Minibinder design against a Chloroflexota UspA domain protein

Target, a UspA domain-containing protein from unclassified Chloroflexota: MQVRRILVSLGGASVDADVIRTAVTLAKANKAEVTAIHVIEVRWNMALDAVLEAETERGEVLLDDAAKIASQSGLTIETELLQAREAAAAIIDTAREKKADLIVLGMPFRKRLGRVYVGRTVQNVYTGAPCAVLAYRQEELG

Starting binder, 63 residues: QKRKDHFFIELEWDKNGKGYLYIFVVDKDEPYPKEMEEYETTDEDKAIKLLAKLLKKLRKEKQ

Backbone model:
């Protein structure tokens, strides 16, 4: 498989910087394009197109920070802020639309022996993805 | 009608800087991904280069 189009999903966690850095390094090694997204999950009791000002502002800052990290490594990336009922579905749909060869996302840390549970979003993504999925995690000391 | 197998890859770093790279095959007809390979490393750049090589190799084997 030749990796030409990488989709990165950033969830707003402290690991995001390492997730985007990993994706950028892989993209440069393969001369691949990178798109970074963040999905605002909209609760069932709200309209899908509801105006979520605080969430939008936080998502824009998060994606701007990701673009700065990529630029520091010499790579210009595309960013996109999305709203959806479920993050996994939005990630999978976007990967199909952009013809991604690899999805990169972060996931919560778990002990090596307890990694059977990888979180619902990550599990749904690798189950439904049209391409390979890379999950990145790092143990935090607090 | 049948889905294609694809890969789930986990790159994990512990608090001591030791890294683990796991490669799983995802088969949509099976309830759990099957682990194929596991690697240890202490160098992030080497881990990313290894991953890039493995992705190319794994695609050829699934052709």
């Amino acid at each position: 498989m030749q990796v030409r189009r990488i989709l990165v999903s950033l969830g707003g966690a402290s690991v995001d910087a390492d997730v985007i850095r990993t994706a950028v390094t892989l993209a440069k090694a393969n001369k691949a394009e990178v798109t970074a997204i963040h999905v605002i999950e909209v609760r069932w009791n709200m309209a899908l197109d509801a105006v979520l000002e605080a969430e939008t502002e936080r998502g824009e800052v998060l994606l701007d920070d990701a673009a700065k990290i990529a630029s520091q490594s010499g790579l210009t990336i595309e960013t996109e802020l999305l709203q959806a009922r479920e993050a996994a579905a939005a990630i999978i749909d976007t990967a199909r639309e952009k013809k991604a060869d690899l999805i990169v996302l972060g996931m919560p840390f778990r002990k090596r022996l307890g990694r059977v549970y990888v979180g619902r979003t990550v599990q749904n993504v690798y189950t439904g993805a049209p391409c390979a999925v890379l999950a990145y995690r790092q143990e935090e000391l607090g | 009608q049948k889905r294609k197998d694809h890969f789930f890859i986990e790159l994990e770093w512990d608090k001591n800087g030791k890294g683990y790279l796991y490669i799983f095959v995802v088969d949509k007809d099976e309830p759990y991904p099957k682990e194929m390979e596991e690697y240890e490393t202490t160098d992030e750049d080497k881990a990313i280069k290894l991953l890039a090589k493995l992705l190319k190799k794994l695609r050829k084997e699934k052709q």

The site comprised the target's strand around Val133 to Arg137 and the helices bearing Leu26 and Tyr126. The binder's first strand paired with that target strand, while its helix lay against Thr22, Thr25 and Leu26. All structures and outcomes here were computed, and none was measured experimentally. Each round made substitutions in the best design so far and was compared with it.

Round 1. Tyrosine 22 to threonine, leucine 55 to isoleucine and lysine 56 to serine left computed binding about level, and were not kept. Thr22 lost the tyrosine's contact with target Arg115, Ile55 settled against target Val3 and Leu102, and position 56 stayed peripheral. A loss and a gain may have cancelled.

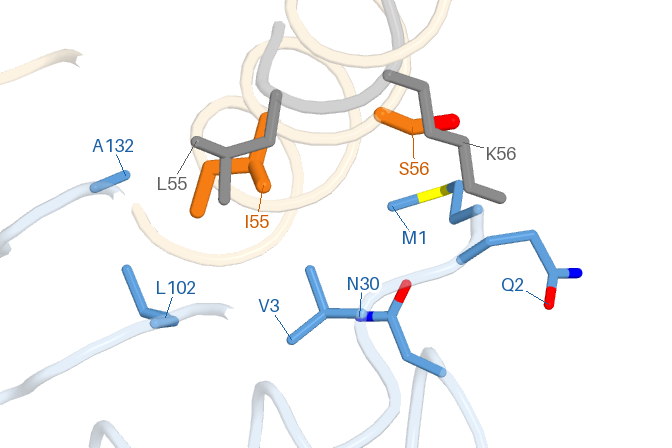
Leucine 55 to isoleucine and lysine 56 to serine near target Met1, Val3 and Leu102, with old side chains gray, new ones orange and target residues blue. Throughout, dashed lines are the polar contacts of just the one model drawn; the text follows the consensus of the predictions, so the two can differ.

Round 2. Lysine 56 to glutamate ranked about the same and was set aside. The glutamate hydrogen-bonded to the backbone of target Met1, which lysine had only grazed. Such a bond at the rim may gain little over bonding to water.

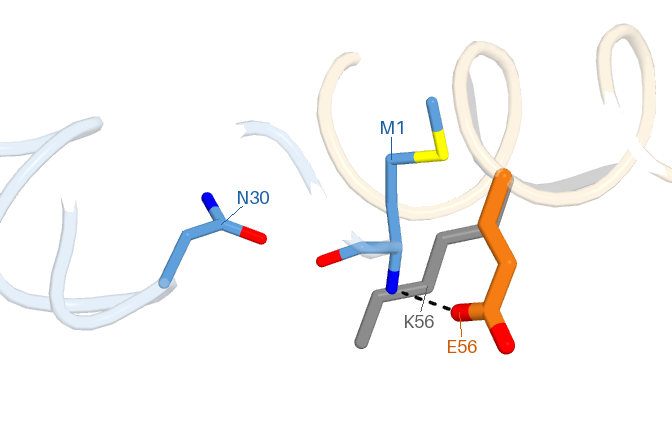
Lysine 56 to glutamate beside target Met1 and Asn30.

Round 3. Isoleucine 9 to valine sent computed binding sharply down. Ile9 had paired with the backbone of target Val133 and Ala135 and rested on Leu134; the variant could not be docked reliably. Valine is one carbon smaller, suggesting that this position needed hydrophobic bulk.

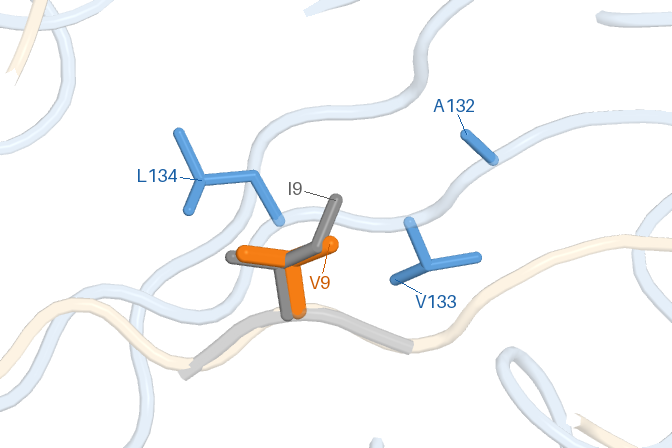
Isoleucine 9 to valine beside target Val133 and Leu134.

Round 4. Phenylalanine 7 to glycine, lysine 15 to histidine and isoleucine 48 to leucine ranked far worse, with no dependable binding mode. The original residues had met target Val133, Glu139 and the Leu26 helix, respectively. Glycine may have loosened the pairing strand, but no substitution was tested alone.

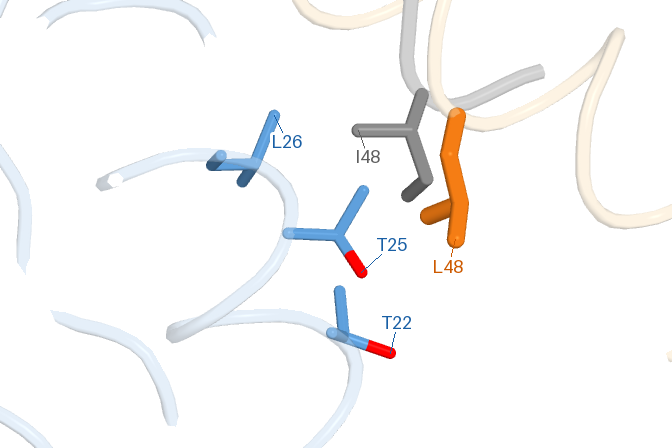
Isoleucine 48 to leucine against target Thr22, Thr25 and Leu26.

Round 5. Leucine 51 to arginine underperformed badly in silico. Leu51 had sat against target Leu26 and Leu134, and the variant's placement was uncertain. Burying a long, charged side chain between leucines was probably too costly.

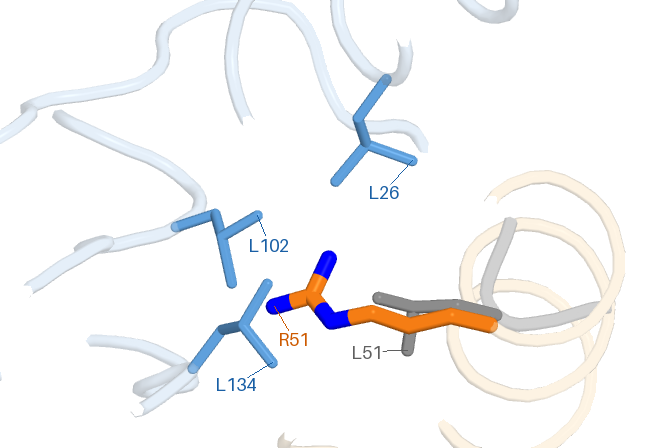
Leucine 51 to arginine, overlaid on the earlier pose, with target Leu26, Leu102 and Leu134.

Round 6. Histidine 6 to glutamine, isoleucine 9 to phenylalanine and leucine 58 to isoleucine made little computed difference and were not retained. Position 6 moved its hydrogen bond from the backbone of target Tyr126 to that of Ala132. Phe9 preserved the strand pairing and the contact with target Leu134, so a larger residue fitted there. Position 58 stayed off the interface.

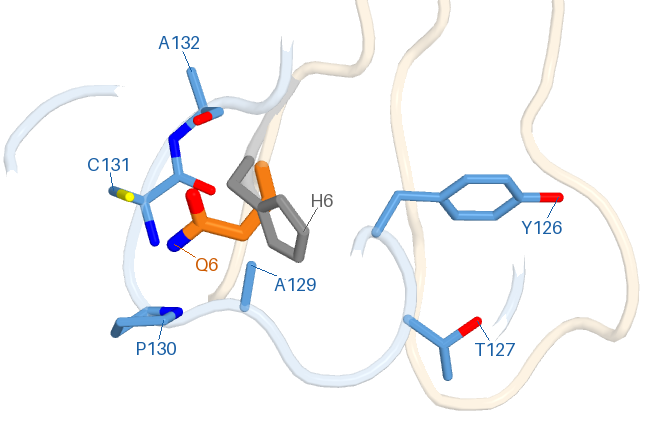
Histidine 6 to glutamine near target Tyr126, Cys131 and Ala132.

Round 7. Isoleucine 9 to tyrosine, leucine 11 to isoleucine and glutamate 12 to valine were together expected to hurt binding. No convincing complex formed. The old residues had gripped target Val133 to Arg137, including a salt bridge from Glu12 to Arg137. Tyrosine's hydroxyl may have suited the nonpolar surroundings poorly, though either other substitution could have been responsible.

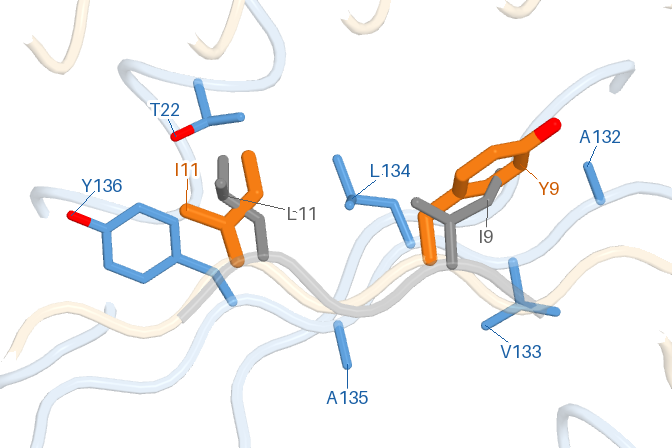
Isoleucine 9 to tyrosine and leucine 11 to isoleucine along target Val133 to Tyr136.

Round 8. Aspartate 5 to tyrosine, phenylalanine 24 to asparagine and isoleucine 48 to leucine ranked worse, again without a reliable placement. Asp5 and Phe24 had made little or no target contact. Leu48 also appeared in round 4, hinting that the target helix preferred isoleucine's shape, although losing Phe24 might have weakened the binder's own fold.

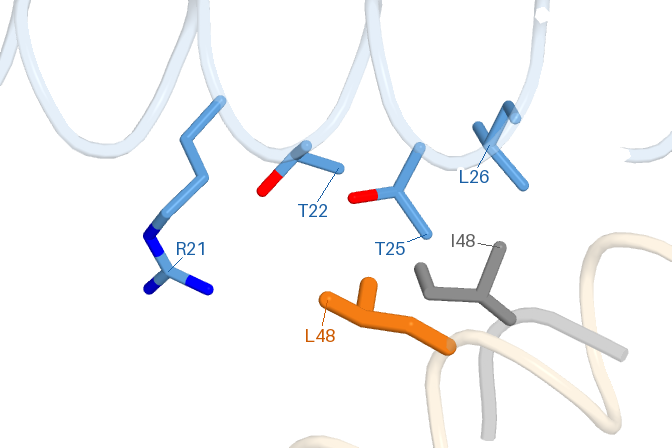
Isoleucine 48 to leucine beside target Arg21, Thr22, Thr25 and Leu26.

Round 9. With tryptophan 13 to tyrosine, aspartate 14 to asparagine and leucine 51 to phenylalanine, computed binding went far down and the docking became uncertain. Trp13 had lain on target Tyr136 and Gln138, while Asp14 only brushed Glu139. A rigid ring at 51 may have crowded target Leu26 and Leu134, but its effect was not isolated.

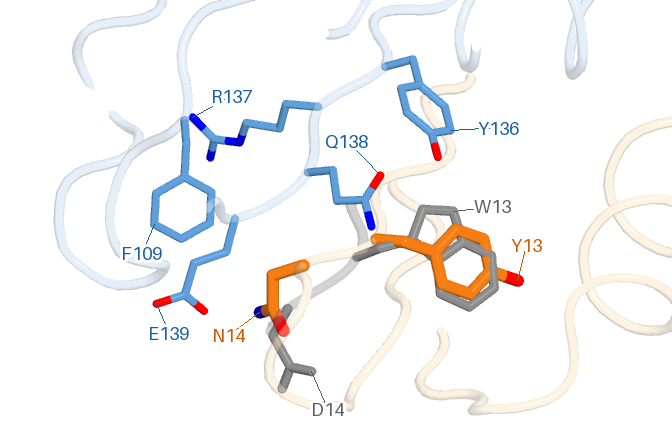
Tryptophan 13 to tyrosine and aspartate 14 to asparagine, overlaid on the earlier pose, near target Tyr136 to Glu139.

Round 10. Histidine 6 to glutamine, isoleucine 9 to phenylalanine and glutamate 10 to leucine outperformed the starting binder in silico, and this became the best design so far. Gln6 bonded to the backbone of target Pro130, and Phe9 held the strand pairing. Where Glu10 had touched only target Met107, Leu10 also reached Ala135 and Arg137. Nonpolar packing by Leu10 was the likeliest cause, since the other two substitutions had brought no gain in round 6, albeit alongside Ile58.

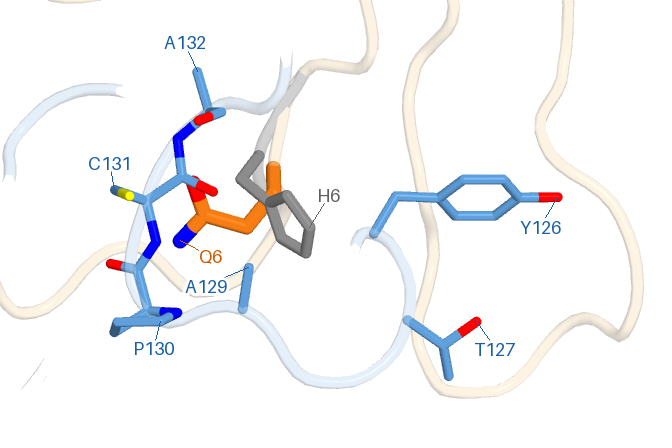
Histidine 6 to glutamine near target Tyr126, Pro130 and Cys131.

Round 11. Phenylalanine 8 to arginine, tryptophan 13 to asparagine and lysine 15 to asparagine ranked about level and were not adopted. The binder shifted as Arg8 traded some hydrophobic packing for hydrogen bonds to the backbone of target Tyr126, Ala129 and Cys131. Asn13 bonded to target Tyr136, and Asn15 still held Glu139. The polar contacts apparently offset the lost packing.

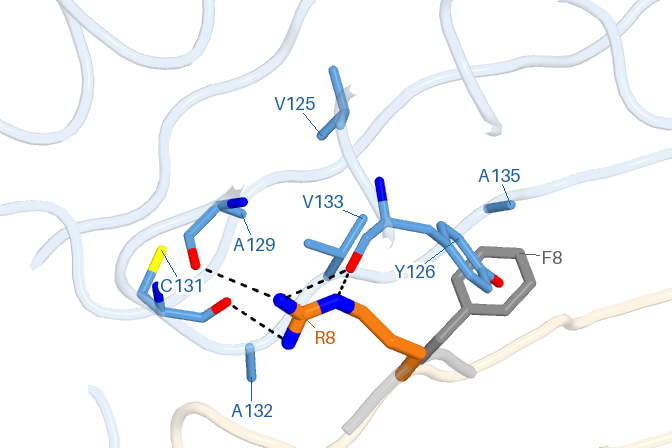
Phenylalanine 8 to arginine among target Tyr126, Ala129, Cys131 and Val133.

Round 12. Phenylalanine 9 to leucine, glutamate 12 to lysine and glutamate 44 to methionine lowered computed binding. Leu9 kept the same partners, and Met44 gained packing on target Tyr136. Lys12 lost the salt bridge to target Arg137. Charge repulsion there or reduced bulk at 9 could have explained the drop.

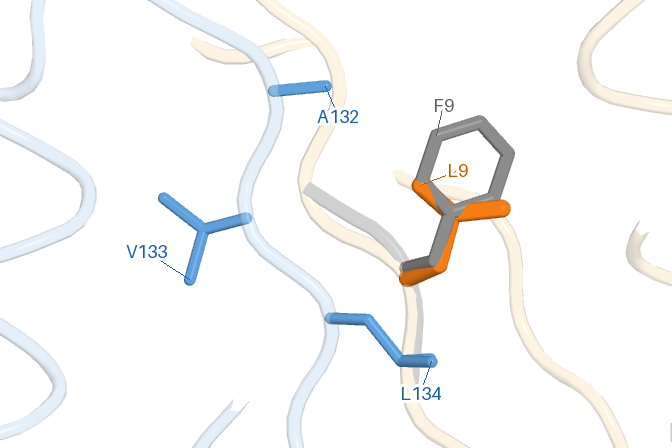
Phenylalanine 9 to leucine beside target Val133 and Leu134.

Round 13. Phenylalanine 7 to glycine, glutamate 12 to aspartate and proline 33 to valine ranked much worse. Gly7 still paired with target Val133. Asp12 kept the salt bridge to target Arg137 but left Phe109, and position 33 moved from target Tyr126 to Val116. These contacts hardly explained so large a fall; as in round 4, glycine may have destabilized the strand.

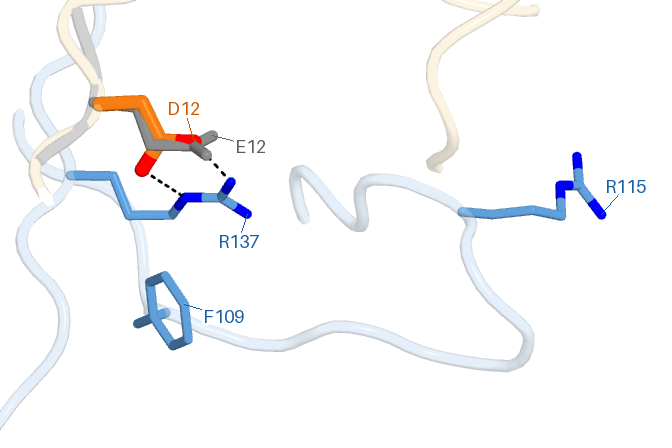
Glutamate 12 to aspartate near target Phe109, Arg115 and Arg137.

Round 14. Glutamate 12 to glutamine left computed binding essentially unchanged, so Glu12 stayed. A hydrogen bond replaced the salt bridge to target Arg137, and contact with Phe109 was lost. The negative charge therefore seemed dispensable.

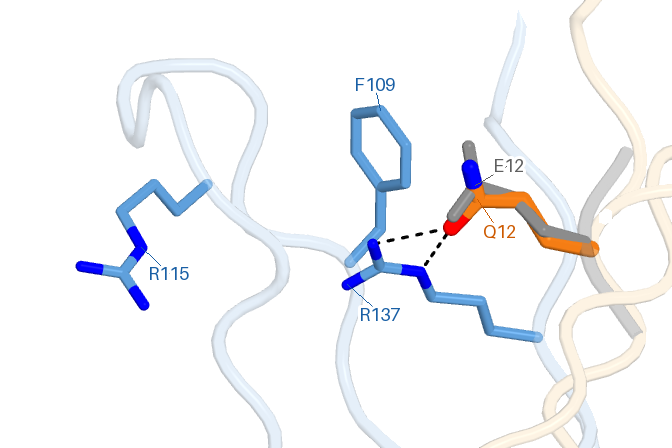
Glutamate 12 to glutamine near target Phe109, Arg115 and Arg137.

Round 15. Leucine 10 to glutamate, leucine 51 to threonine and leucine 55 to tryptophan were expected to hurt binding severely, and gave no trustworthy complex. The three leucines had covered target Met107, Leu26 and Leu102, among others. Glu10 had been compatible with docking in the starting binder, so the small, polar Thr51 or bulky Trp55 more likely disrupted it.

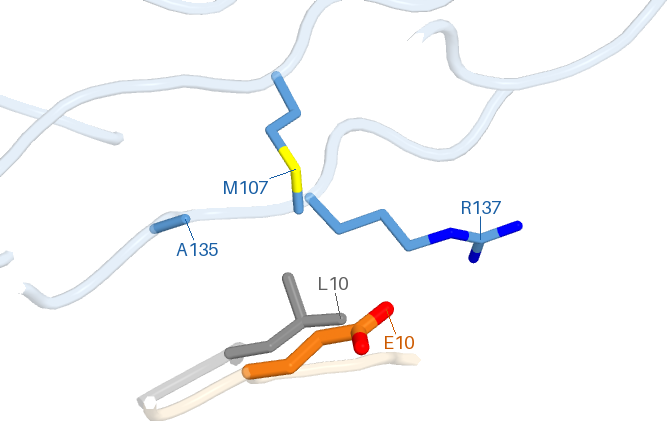
Leucine 10 to glutamate near target Met107, Ala135 and Arg137.

Round 16. Glutamine 63 to arginine ranked no differently and was dropped. Neither side chain made lasting contact with the target from the binder's tail.

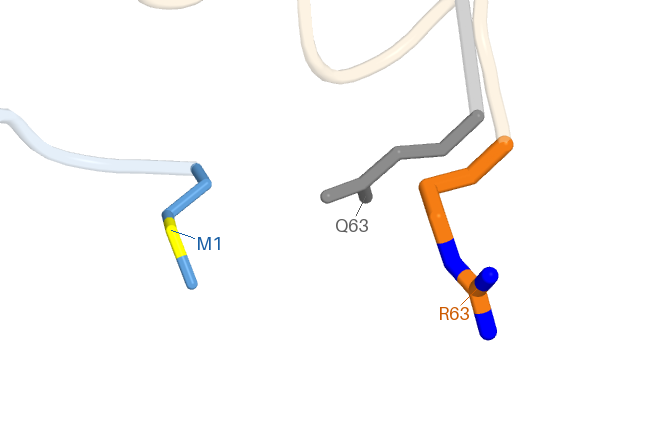
Glutamine 63 to arginine, with target Met1.

Round 17. Tryptophan 13 to leucine, leucine 55 to methionine and lysine 62 to glutamate raised computed binding, and all were carried forward. Leu13 kept the backbone pairing and touched target Gln138 as well as Tyr136. Met55 left target Val3 but reached Met1 and Leu26 while retaining Leu102; Glu62 only skimmed Met1. Methionine's flexibility may have suited this patch, though the credit could not be divided. The binder's Glu44 now lay close to the like charge of target Asp18.

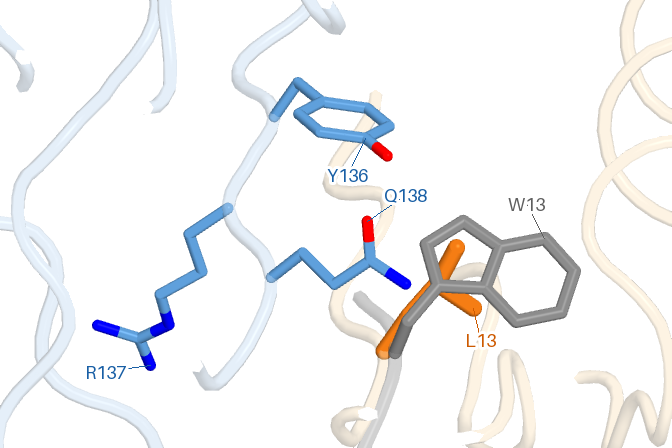
Tryptophan 13 to leucine beside target Tyr136, Arg137 and Gln138.

Round 18. Glutamate 44 to isoleucine ranked better and was kept. Ile44 gave up a hydrogen bond to target Tyr136 but still packed against it, and the unfavorable pairing with Asp18 disappeared. Relief of that repulsion probably helped, although neighboring contacts also rearranged.

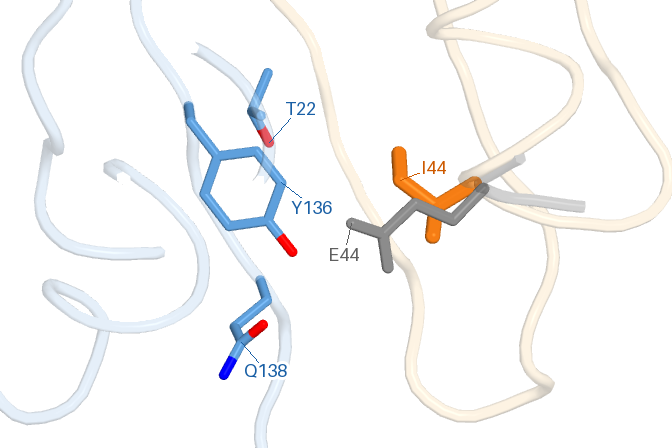
Glutamate 44 to isoleucine near target Thr22, Tyr136 and Gln138.

The best design overall combined rounds 10, 17 and 18. It ranked far better than the starting binder, with a confidently predicted interface.

Final binder: QKRKDQFFFLLELDKNGKGYLYIFVVDKDEPYPKEMEEYETTDIDKAIKLLAKLMKKLRKEEQ

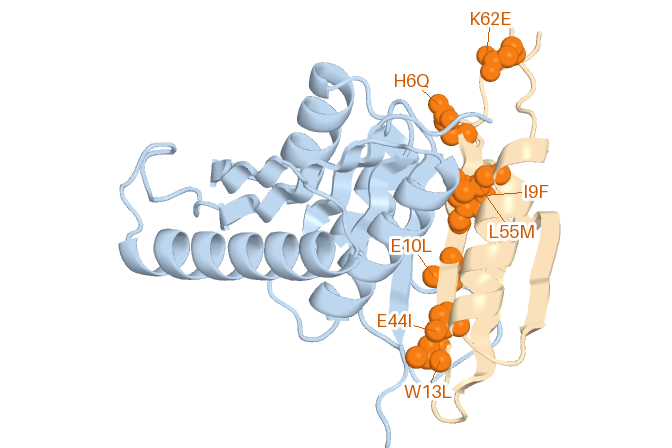
The final complex, with the target pale blue, the binder pale orange and side chains that differ from the start as orange spheres.

For this target, the predictions favored a binder strand, positions 7 to 13, paired with the backbone of target Val133 to Glu139. They favored a large hydrophobic residue at 9, probably leucine at 10, and glutamate or glutamine at 12 facing target Arg137. Phe8 covered the target's Tyr126 patch, though a variant with arginine there ranked similarly.

On the binder's helix, the preferred set was nonpolar: Ile44 against target Tyr136, Ile48 and Leu51 against Leu26, and Met55 against Met1 and Leu102. Substitutions at 56 and 63 offered no computed gain. Single substitutions argued against valine at 9, arginine at 51 and glutamate at 44. Glycine at 7, lysine at 12, leucine at 48, and phenylalanine or threonine at 51 were also suspect, but were only tested in combination.